# Designing an antibody Fv against MYPE4850

The target is the UPF0122 protein MYPE4850 from Malacoplasma penetrans. The site is mostly helical, bringing together residues near the N-terminus with the C-terminal helices and the tail that follows them.

Target sequence: MKELDLSQISLLIDFYGNLLTDKQLQNLIDYYFNDLSLSEIAANNNVSRTAIHDSIKKSKNELEQFENKLKFIYRFNLRKEIYKQIKDNNLLDQLLETEVEQLWKTK

The binder is an antibody Fv, starting as: VH: QVQLVQSGAEVKKPGASVKVSCKASGYISVFDYFHWVRQAPGQGLEWMGRIYLFIDRTKYAPRLQDRVTMTRDTSTSTVYMELSSLRSEDTAVYYCAREIRYYHLYWGQGTTVTVSS VL: DVVMTQSPLSLPVTLGQPASISCKSSQSLVSFLGRTKLNWFQQRPGQSPRRLIYWASNRASGVPDRFSGSGSGTDFTLKISRVEAEDVGVYYCMQSAQSPYTFGQGTRLEIK

Here is the predicted structure of the unmutated complex.
Amino acid sequence: MKELDLSQISLLIDFYGNLLTDKQLQNLIDYYFNDLSLSEIAANNNVSRTAIHDSIKKSKNELEQFENKLKFIYRFNLRKEIYKQIKDNNLLDQLLETEVEQLWKTK
Amino acid sequence: QVQLVQSGAEVKKPGASVKVSCKASGYISVFDYFHWVRQAPGQGLEWMGRIYLFIDRTKYAPRLQDRVTMTRDTSTSTVYMELSSLRSEDTAVYYCAREIRYYHLYWGQGTTVTVSS
Amino acid sequence: DVVMTQSPLSLPVTLGQPASISCKSSQSLVSFLGRTKLNWFQQRPGQSPRRLIYWASNRASGVPDRFSGSGSGTDFTLKISRVEAEDVGVYYCMQSAQSPYTFGQGTRLEIK
């Protein structure tokens, strides 16, 4: 389960993770990136193992639905291939800034 | 909590190279990017360069571009800065700093590099 | 390179009083995205720097509201409304509008 999903779930979290609750996101990070078992996460949160399993499954499905409808990851991968072909360094640097720069504060 | 842990202090002779590591806690987002900044004893801060992770694009300060290389290892969540052809004026504390998407900036603890003849 | 000039370089202040630090850039810091790419950093004795202000006037997370930044074009100011003991350290402005990113010389704030 973990290794087959790891690269996909990482991008889903990068693009859509802030649409989840903080708890949903923390459970995903603990399971996929902090290498905690379902039982360890459940103990840390004082809930059942089944509750954690269901939370992770629901959160993953929500992330997949966001990408299915919005295609932000798909389109990002297309732009990356186009960027590799750009020879004008100033234009490329401007485009790369639009990918990493936050354009408004998040408070 | 986000933490950046840098490799330990180094003592080098002129002409040698140094490679400083900076390990991030947790996963590194494709949107994160890292700076390297150094500070000579009693002096101000000097930006050395940055690395964008999503296409591994680096930009270096022109004064250093012939001697500095910045790389990353995705599997260990670690970025590196290597400075070659060391001189006594390269004696400094070397910091990594991680820019996280929502304008959070975190600094490593610094790595002292001493170049003495 | 964009030259960043701070004044004063040494700033003794009485506890509870305001402090003001000026930073001037040799050219405009407005990026093509319309942001003024001016940052302020604090470095307490023996510590790594931390960001106080980004985009000339936005406080970074966890920074007390006694710190404020202002300015546009090439003239910028960091203000501390009431200096506290923990504010001792060196303050740097930095531009990230053009590579190489450059810092001011630093302003050492001390309690007199």

Every structure and binding outcome here comes from a prediction of the interface, not a measurement. Numbering is sequential along each chain rather than by an antibody scheme. Each variant is made from, and compared with, the current lead, meaning the best design so far.

## The heavy-chain loops and the light-chain edge

The first variant is heavy-chain Arg57Leu + Tyr103Arg with light-chain Phe32Asn + Arg35Phe. Heavy-chain Arg57 forms a salt bridge with target Asp93, and Tyr103 touches target Gln102. Light-chain Phe32 covers target Gln94, Glu97 and Thr98, while Arg35 hydrogen-bonds to the backbone of target Leu103. Computed binding goes down. The new arginine pairs with target Glu101, but leucine cannot bridge to Asp93 and asparagine reaches only Gln94. The lost contacts may together outweigh the gain.

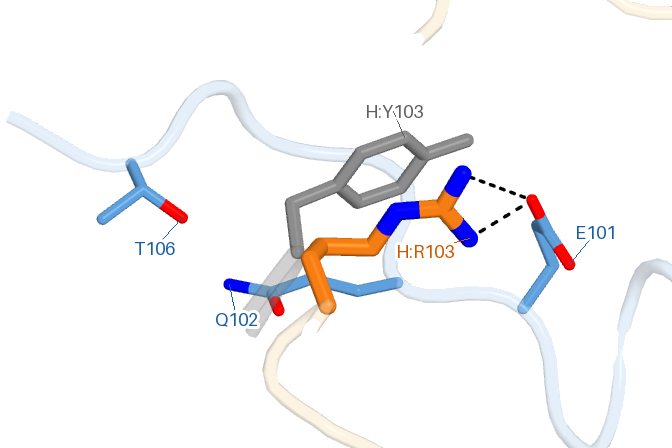
Heavy-chain Tyr103Arg, with the old side chain gray, the new one orange, and target Glu101, Gln102 and Thr106 blue. These views use one predicted model apiece and draw its polar contacts as dashes; some don't hold up in repeat predictions, and the text doesn't count them.

Next comes heavy-chain Phe31Ala + Arg57Tyr + Leu105Ala with light-chain Arg35Lys. Besides changing both arginines, this replaces a CDR-H1 ring resting on target Asp14 and Phe15, and a CDR-H3 leucine with no lasting contact. The result is lower computed binding. In a shifted pose, tyrosine hydrogen-bonds to target Asp93, alanine touches only Val100, and lysine finds no steady partner. Losing the ring is one plausible cost.

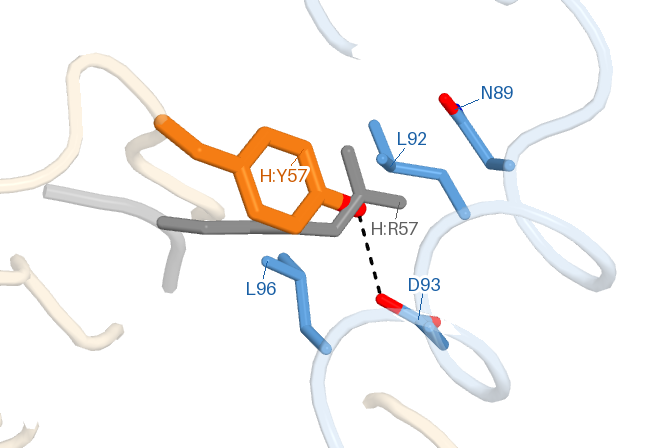
Heavy-chain Arg57Tyr beside target Asn89, Leu92, Asp93 and Leu96.

Heavy-chain Phe31His changes only that ring over target Asp14 and Phe15. Computed binding drops. Histidine keeps Asp14 and trades Phe15 for target Phe76 and Val100, while heavy-chain Phe54 loses some packing. A polar ring probably suits these largely hydrophobic surroundings less well.

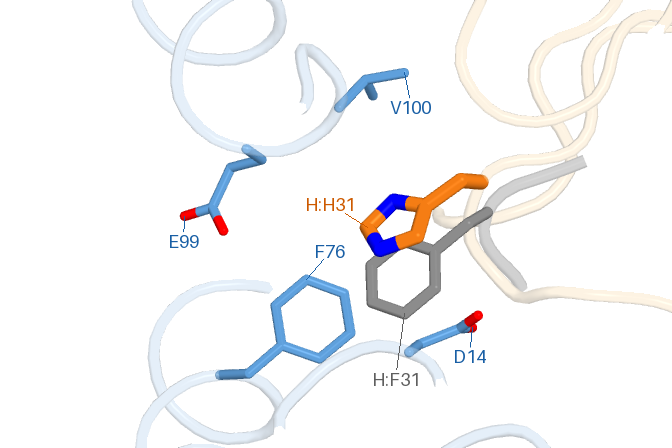
Heavy-chain Phe31His near target Asp14, Phe76 and Val100, with the old binder overlaid on the new pose.

Heavy-chain Tyr27Met + Tyr33Met + Tyr102Leu replaces three tyrosines. The first lies against target Ile13, Ile29 and Phe33 and hydrogen-bonds to Asp14, the second touches target Val100, and the third meets target Asn18 and Thr106. Here computed binding falls. The pose moves, and heavy-chain Met27 keeps the hydrophobic contacts without the hydrogen bond. Heavy-chain Met33 only grazes target Val100, and the leucine finds target Trp104. No single mutation can be blamed.

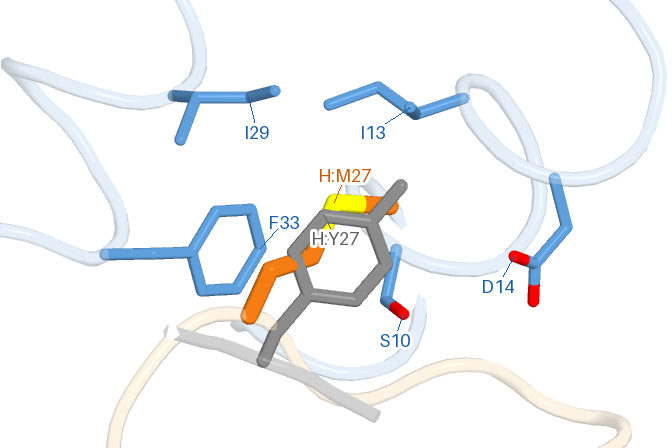
Heavy-chain Tyr27Met among target Ile13, Asp14, Ile29 and Phe33.

In heavy-chain Val30Ile + Phe31Leu + Arg57His, the newly varied residue is a valine that touches target Leu11 and Phe76 and bonds through its backbone to Asp14. Computed binding stays about level, so the lead is unchanged. Isoleucine preserves those contacts, leucine rests on target Phe76, and histidine hydrogen-bonds to target Asp93, which also gains a salt bridge from heavy-chain Arg50. Similar chemistry seems to stand in for what is removed.

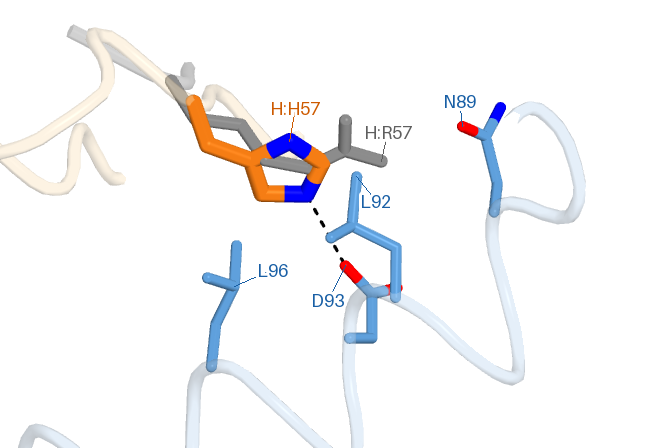
Heavy-chain Arg57His next to target Leu92, Asp93 and Leu96.

Another variant joins heavy-chain Tyr27Val + Phe31Ile + Arg57Glu to light-chain Trp55Glu, replacing a CDR-L2 tryptophan that lies along target Gln102 to Lys105. There is little change in computed binding. The pose shifts, taking valine to target Leu6 and Ser7 and isoleucine to Asp14, Phe76 and Leu103. Light-chain Glu55 has no steady contact, and heavy-chain Glu57 sits near the like charge of target Asp93. The contacts do not explain why this is tolerated.

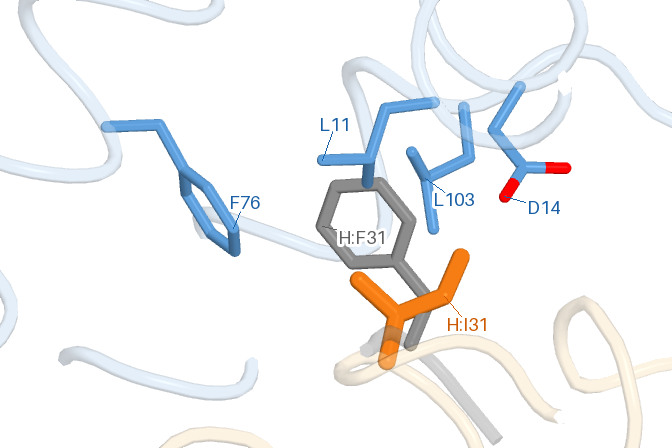
Heavy-chain Phe31Ile with target Leu11, Asp14, Phe76 and Leu103, the old binder superimposed on the new pose.

Light-chain Arg35Tyr alters just the CDR-L1 arginine bonded to the backbone of target Leu103. Computed binding probably goes down. Tyrosine lies against target Leu103 and Lys107, but light-chain Phe32 and Leu33 lose their respective contacts with target Glu97 and Glu101. A large ring here may unsettle its neighbours.

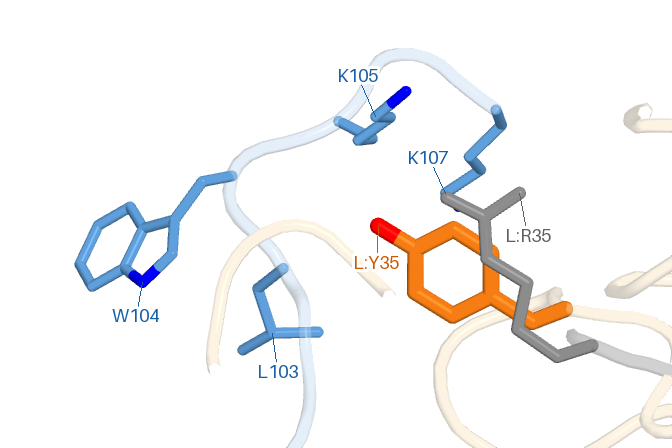
Light-chain Arg35Tyr beside target Leu103, Trp104, Lys105 and Lys107.

Heavy-chain Phe54Tyr adds a hydroxyl to a CDR-H2 ring nestled among target Phe76, Lys80, Tyr83, Leu96, Glu99 and Val100. A decline in computed binding is likely, though not certain. In an altered pose, tyrosine hydrogen-bonds to target Asn77 and keeps Phe76 and Lys80, but exchanges the rest for Ser7 and Leu11. The longer side chain may not fit the original niche.

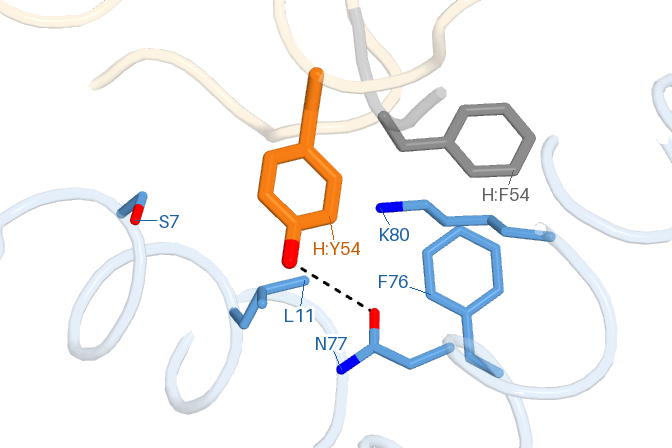
Heavy-chain Phe54Tyr near target Phe76, Asn77 and Lys80, with the old binder overlaid on the new pose.

Heavy-chain Ser29Glu + Val30Asn comes with light-chain Asn58Gln. Both original heavy-chain residues hydrogen-bond to target Asp14, while the light-chain asparagine only brushes target Lys105. Computed binding holds roughly steady, and the starting design remains the lead. As the pose moves, heavy-chain Asn30 bonds to target Ser7, Ser10 and Asp14, perhaps offsetting repulsion between the new glutamate and Asp14.

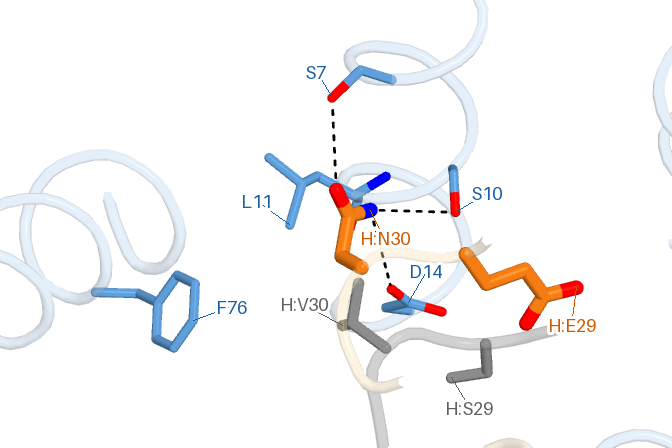
Heavy-chain Ser29Glu + Val30Asn facing target Ser7, Ser10, Leu11 and Asp14.

## CDR-H2 and the C-terminal helices

Heavy-chain Tyr52Phe removes the hydroxyl from a ring lying on target Leu96 and Val100. Computed binding goes up, making this the current lead. Phenylalanine keeps both partners, but the pose shifts and heavy-chain Phe31 gains target Val100 and Leu103. A fully nonpolar ring plausibly suits this patch, since burying a hydroxyl without a partner is costly.

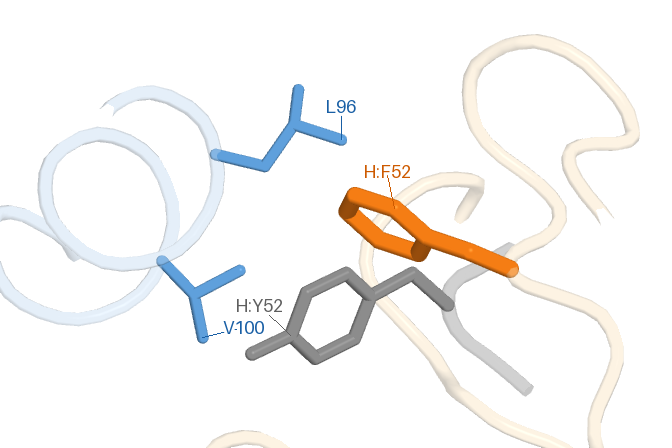
Heavy-chain Tyr52Phe against target Leu96 and Val100.

Next is heavy-chain Ile55Leu + Arg57Tyr + Tyr102Pro with light-chain Arg35His. In the current lead's pose, the isoleucine touches target Lys80, the heavy-chain arginine meets target Asn89, Leu92 and Asp93, and the tyrosine covers target Glu97, Val100 and Glu101. The light-chain arginine pairs with Glu101. Computed binding rises, and all four mutations are carried forward.

The binder resettles, with heavy-chain Leu55 on target Phe76 and heavy-chain Tyr57 touching target Leu96 and bonding to the Lys80 backbone. Proline and histidine make little contact. The benefit may be partly indirect, as heavy-chain Val30 gains target Ser10, Leu11 and Asp14.

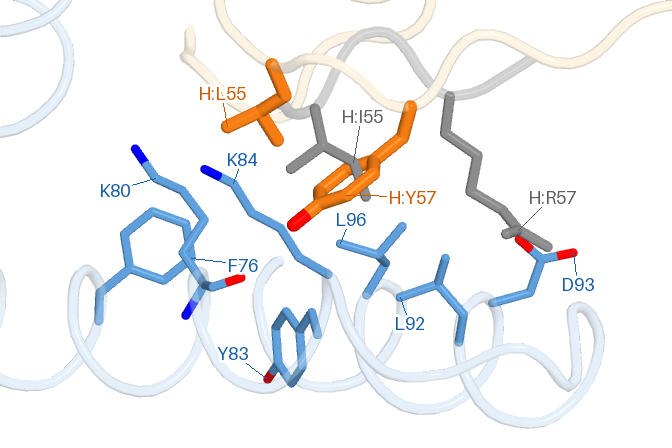
Heavy-chain Ile55Leu + Arg57Tyr among target Phe76, Lys80, Asp93 and Leu96.

## CDR-H3 and the surrounding loops

Heavy-chain His104Lys replaces a histidine that bonds to the backbone of target Thr106 and leans on Lys107. This sends computed binding down. Lysine still touches Lys107 but loses the hydrogen bond and brings two positive charges together, and either effect could explain the decline.

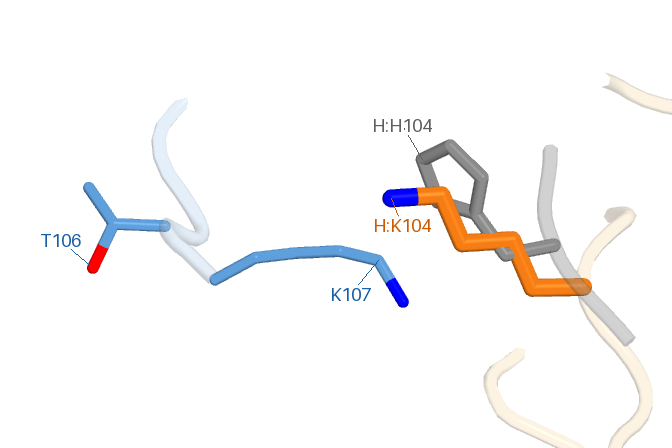
Heavy-chain His104Lys beside target Thr106 and Lys107.

Heavy-chain Tyr27Ser + Ile28Gln + Arg101Leu + Pro102Lys spans two loops. The tyrosine holds target Ile13, Asp14, Ile29 and Phe33, the isoleucine's backbone bonds to target Ser10, and the other two have little contact. Computed binding falls sharply. In the rearranged complex, leucine takes over much of the tyrosine's patch, serine meets target Tyr32 and Phe33, and lysine pairs with target Glu101. Heavy-chain Val30 loses target Ser10, Leu11 and Asp14, suggesting that the new contacts cannot repay the displacement of CDR-H1.

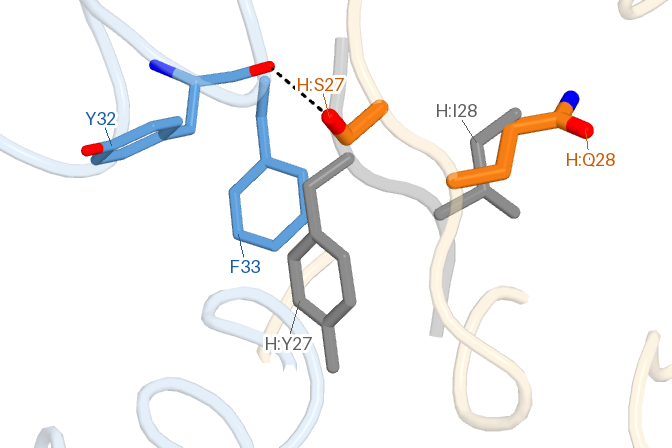
Heavy-chain Tyr27Ser + Ile28Gln near target Tyr32 and Phe33, the old binder superimposed on the new pose.

Heavy-chain Tyr57Arg + His104Asn with light-chain His35Arg restores two starting arginines. The outgoing tyrosine contacts target Lys80 and Leu96, the heavy-chain histidine holds target Thr106 and Lys107, and the light-chain histidine skims target Glu97 and Glu101. Computed binding goes down. Salt bridges to target Asp93 and Glu101 return and asparagine keeps the Thr106 bond, but the pose moves and CDR-H1 loses packing, which may matter more.

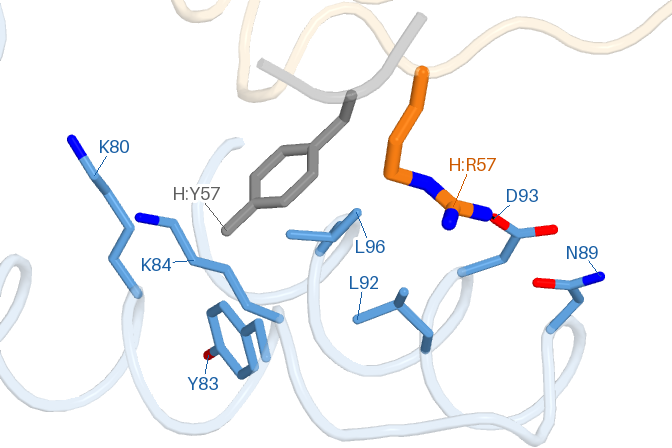
Heavy-chain Tyr57Arg with target Lys80, Leu92, Asp93 and Leu96.

In heavy-chain Gly26Tyr + Ile28His + Phe31Met + Arg101Met, the best-connected original residue is the phenylalanine, now against target Asp14, Phe76, Glu99 and Val100. The isoleucine bonds to target Ser10, and the others make only glancing contact. Computed binding comes out lower. Heavy-chain Met101 gains target Glu97 and Val100 to Gln102, but heavy-chain Met31 reaches only target Phe15 and Phe76, and histidine has no steady partner. Again, a looser CDR-H1 may be the cost.

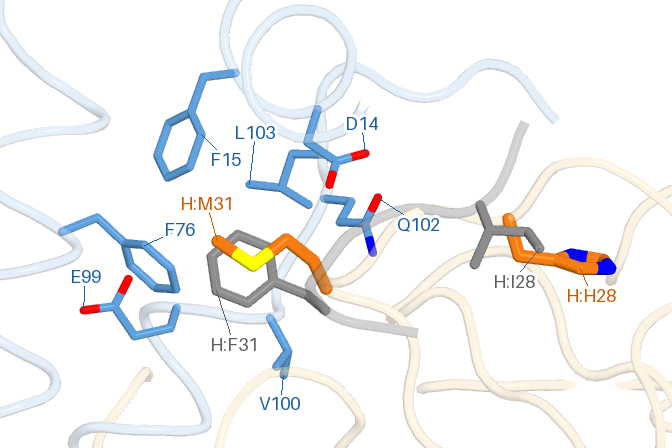
Heavy-chain Ile28His + Phe31Met with target Asp14, Phe15, Phe76 and Val100.

Heavy-chain Phe54Glu + Arg101Gly is paired with light-chain Ser31Asn. By now the phenylalanine has left its original niche for target Leu6, Ser7 and Ser10. The arginine only skims target Leu96, Glu97 and Val100, and the serine just reaches Glu97. Computed binding goes up, and this variant becomes the current lead. With a shift in pose, glutamate forms a salt bridge to target Lys80 and asparagine hydrogen-bonds to target Glu97. Both pairings may help, and glycine may give CDR-H3 room to settle, but their effects cannot be separated.

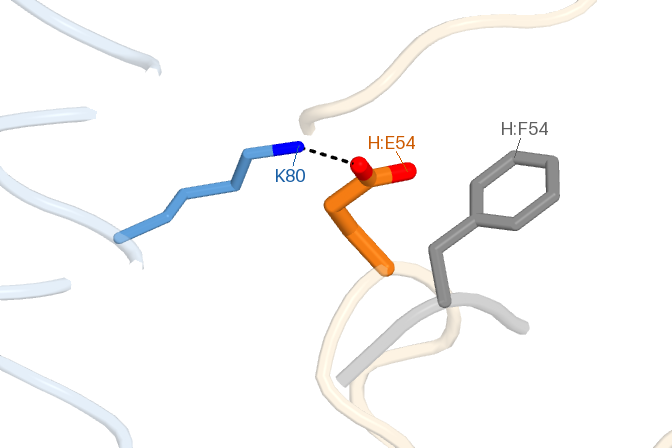
Heavy-chain Phe54Glu and target Lys80, with the old binder overlaid on the new pose.

Heavy-chain Ile28Thr + Glu99Phe + Gly101Arg comes with light-chain His35Tyr. Of the original residues, only the histidine has a firm contact, a hydrogen bond with packing at target Glu101. The drop in computed binding is large. Tyrosine bonds instead to the backbone of the target's tail, arginine reaches the backbone of target Ile13 and Asp14, and heavy-chain Tyr27 loses target Ser10 and Trp104. Added bulk may disrupt the fit despite the new hydrogen bonds.

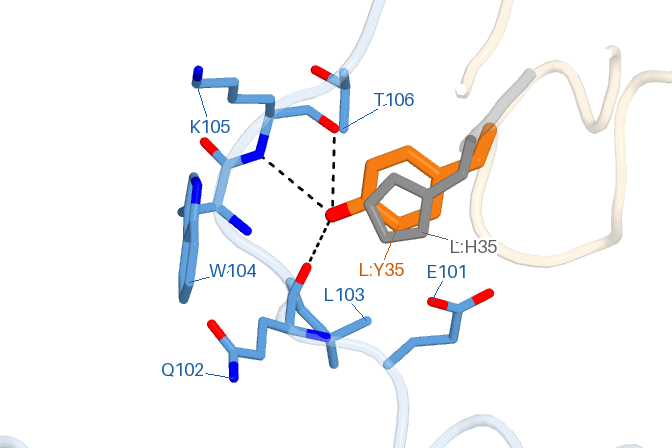
Light-chain His35Tyr alongside target Glu101 to Thr106.

## The whole interface

The best design carries heavy-chain Tyr52Phe + Phe54Glu + Ile55Leu + Arg57Tyr + Arg101Gly + Tyr102Pro and light-chain Ser31Asn + Arg35His. Its computed binding is far above that of the starting design, and its interface is confidently predicted.

Its sequence is: VH: QVQLVQSGAEVKKPGASVKVSCKASGYISVFDYFHWVRQAPGQGLEWMGRIFLELDYTKYAPRLQDRVTMTRDTSTSTVYMELSSLRSEDTAVYYCAREIGPYHLYWGQGTTVTVSS VL: DVVMTQSPLSLPVTLGQPASISCKSSQSLVNFLGHTKLNWFQQRPGQSPRRLIYWASNRASGVPDRFSGSGSGTDFTLKISRVEAEDVGVYYCMQSAQSPYTFGQGTRLEIK

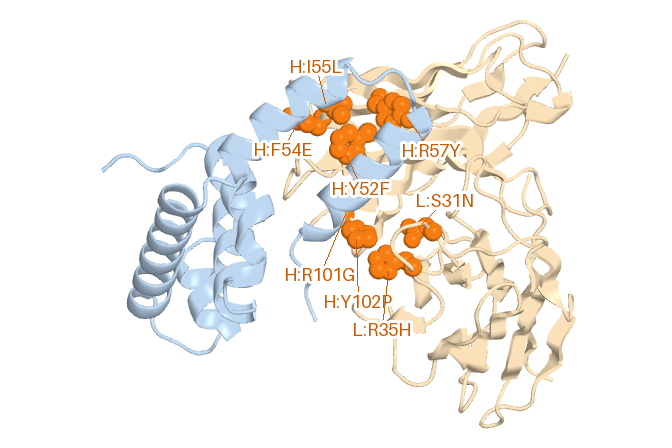
The whole final complex, with the target pale blue, the binder pale orange and side chains that differ from the start as orange spheres.

The predictions favor a CDR-H1 that surrounds target Asp14 with hydrogen bonds, from heavy-chain Tyr27, Ser29 and the Val30 backbone. Hydrophobic side chains at heavy-chain 30 and 31 cover target Leu11, Phe15, Phe76 and Val100.

In CDR-H2, they favor a nonpolar ring at heavy-chain 52 against target Leu96, the only gain traced to a single mutation. Around it, heavy-chain Glu54 pairs with target Lys80, heavy-chain Leu55 and Tyr57 supply packing, and heavy-chain Arg50 and Lys59 bridge to target Asp93. Hydrogen-bond donors at light-chain 31, 35 and 37 meet target Glu97 and Glu101, while heavy-chain Tyr103 and His104 hold the tail, following compact residues at 101 and 102.

The predictions argue against histidine at heavy-chain 31, lysine at heavy-chain 104, and probably tyrosine at heavy-chain 54 or light-chain 35. They also tend to disfavor adding salt bridges or hydrogen bonds at the expense of CDR-H1 packing.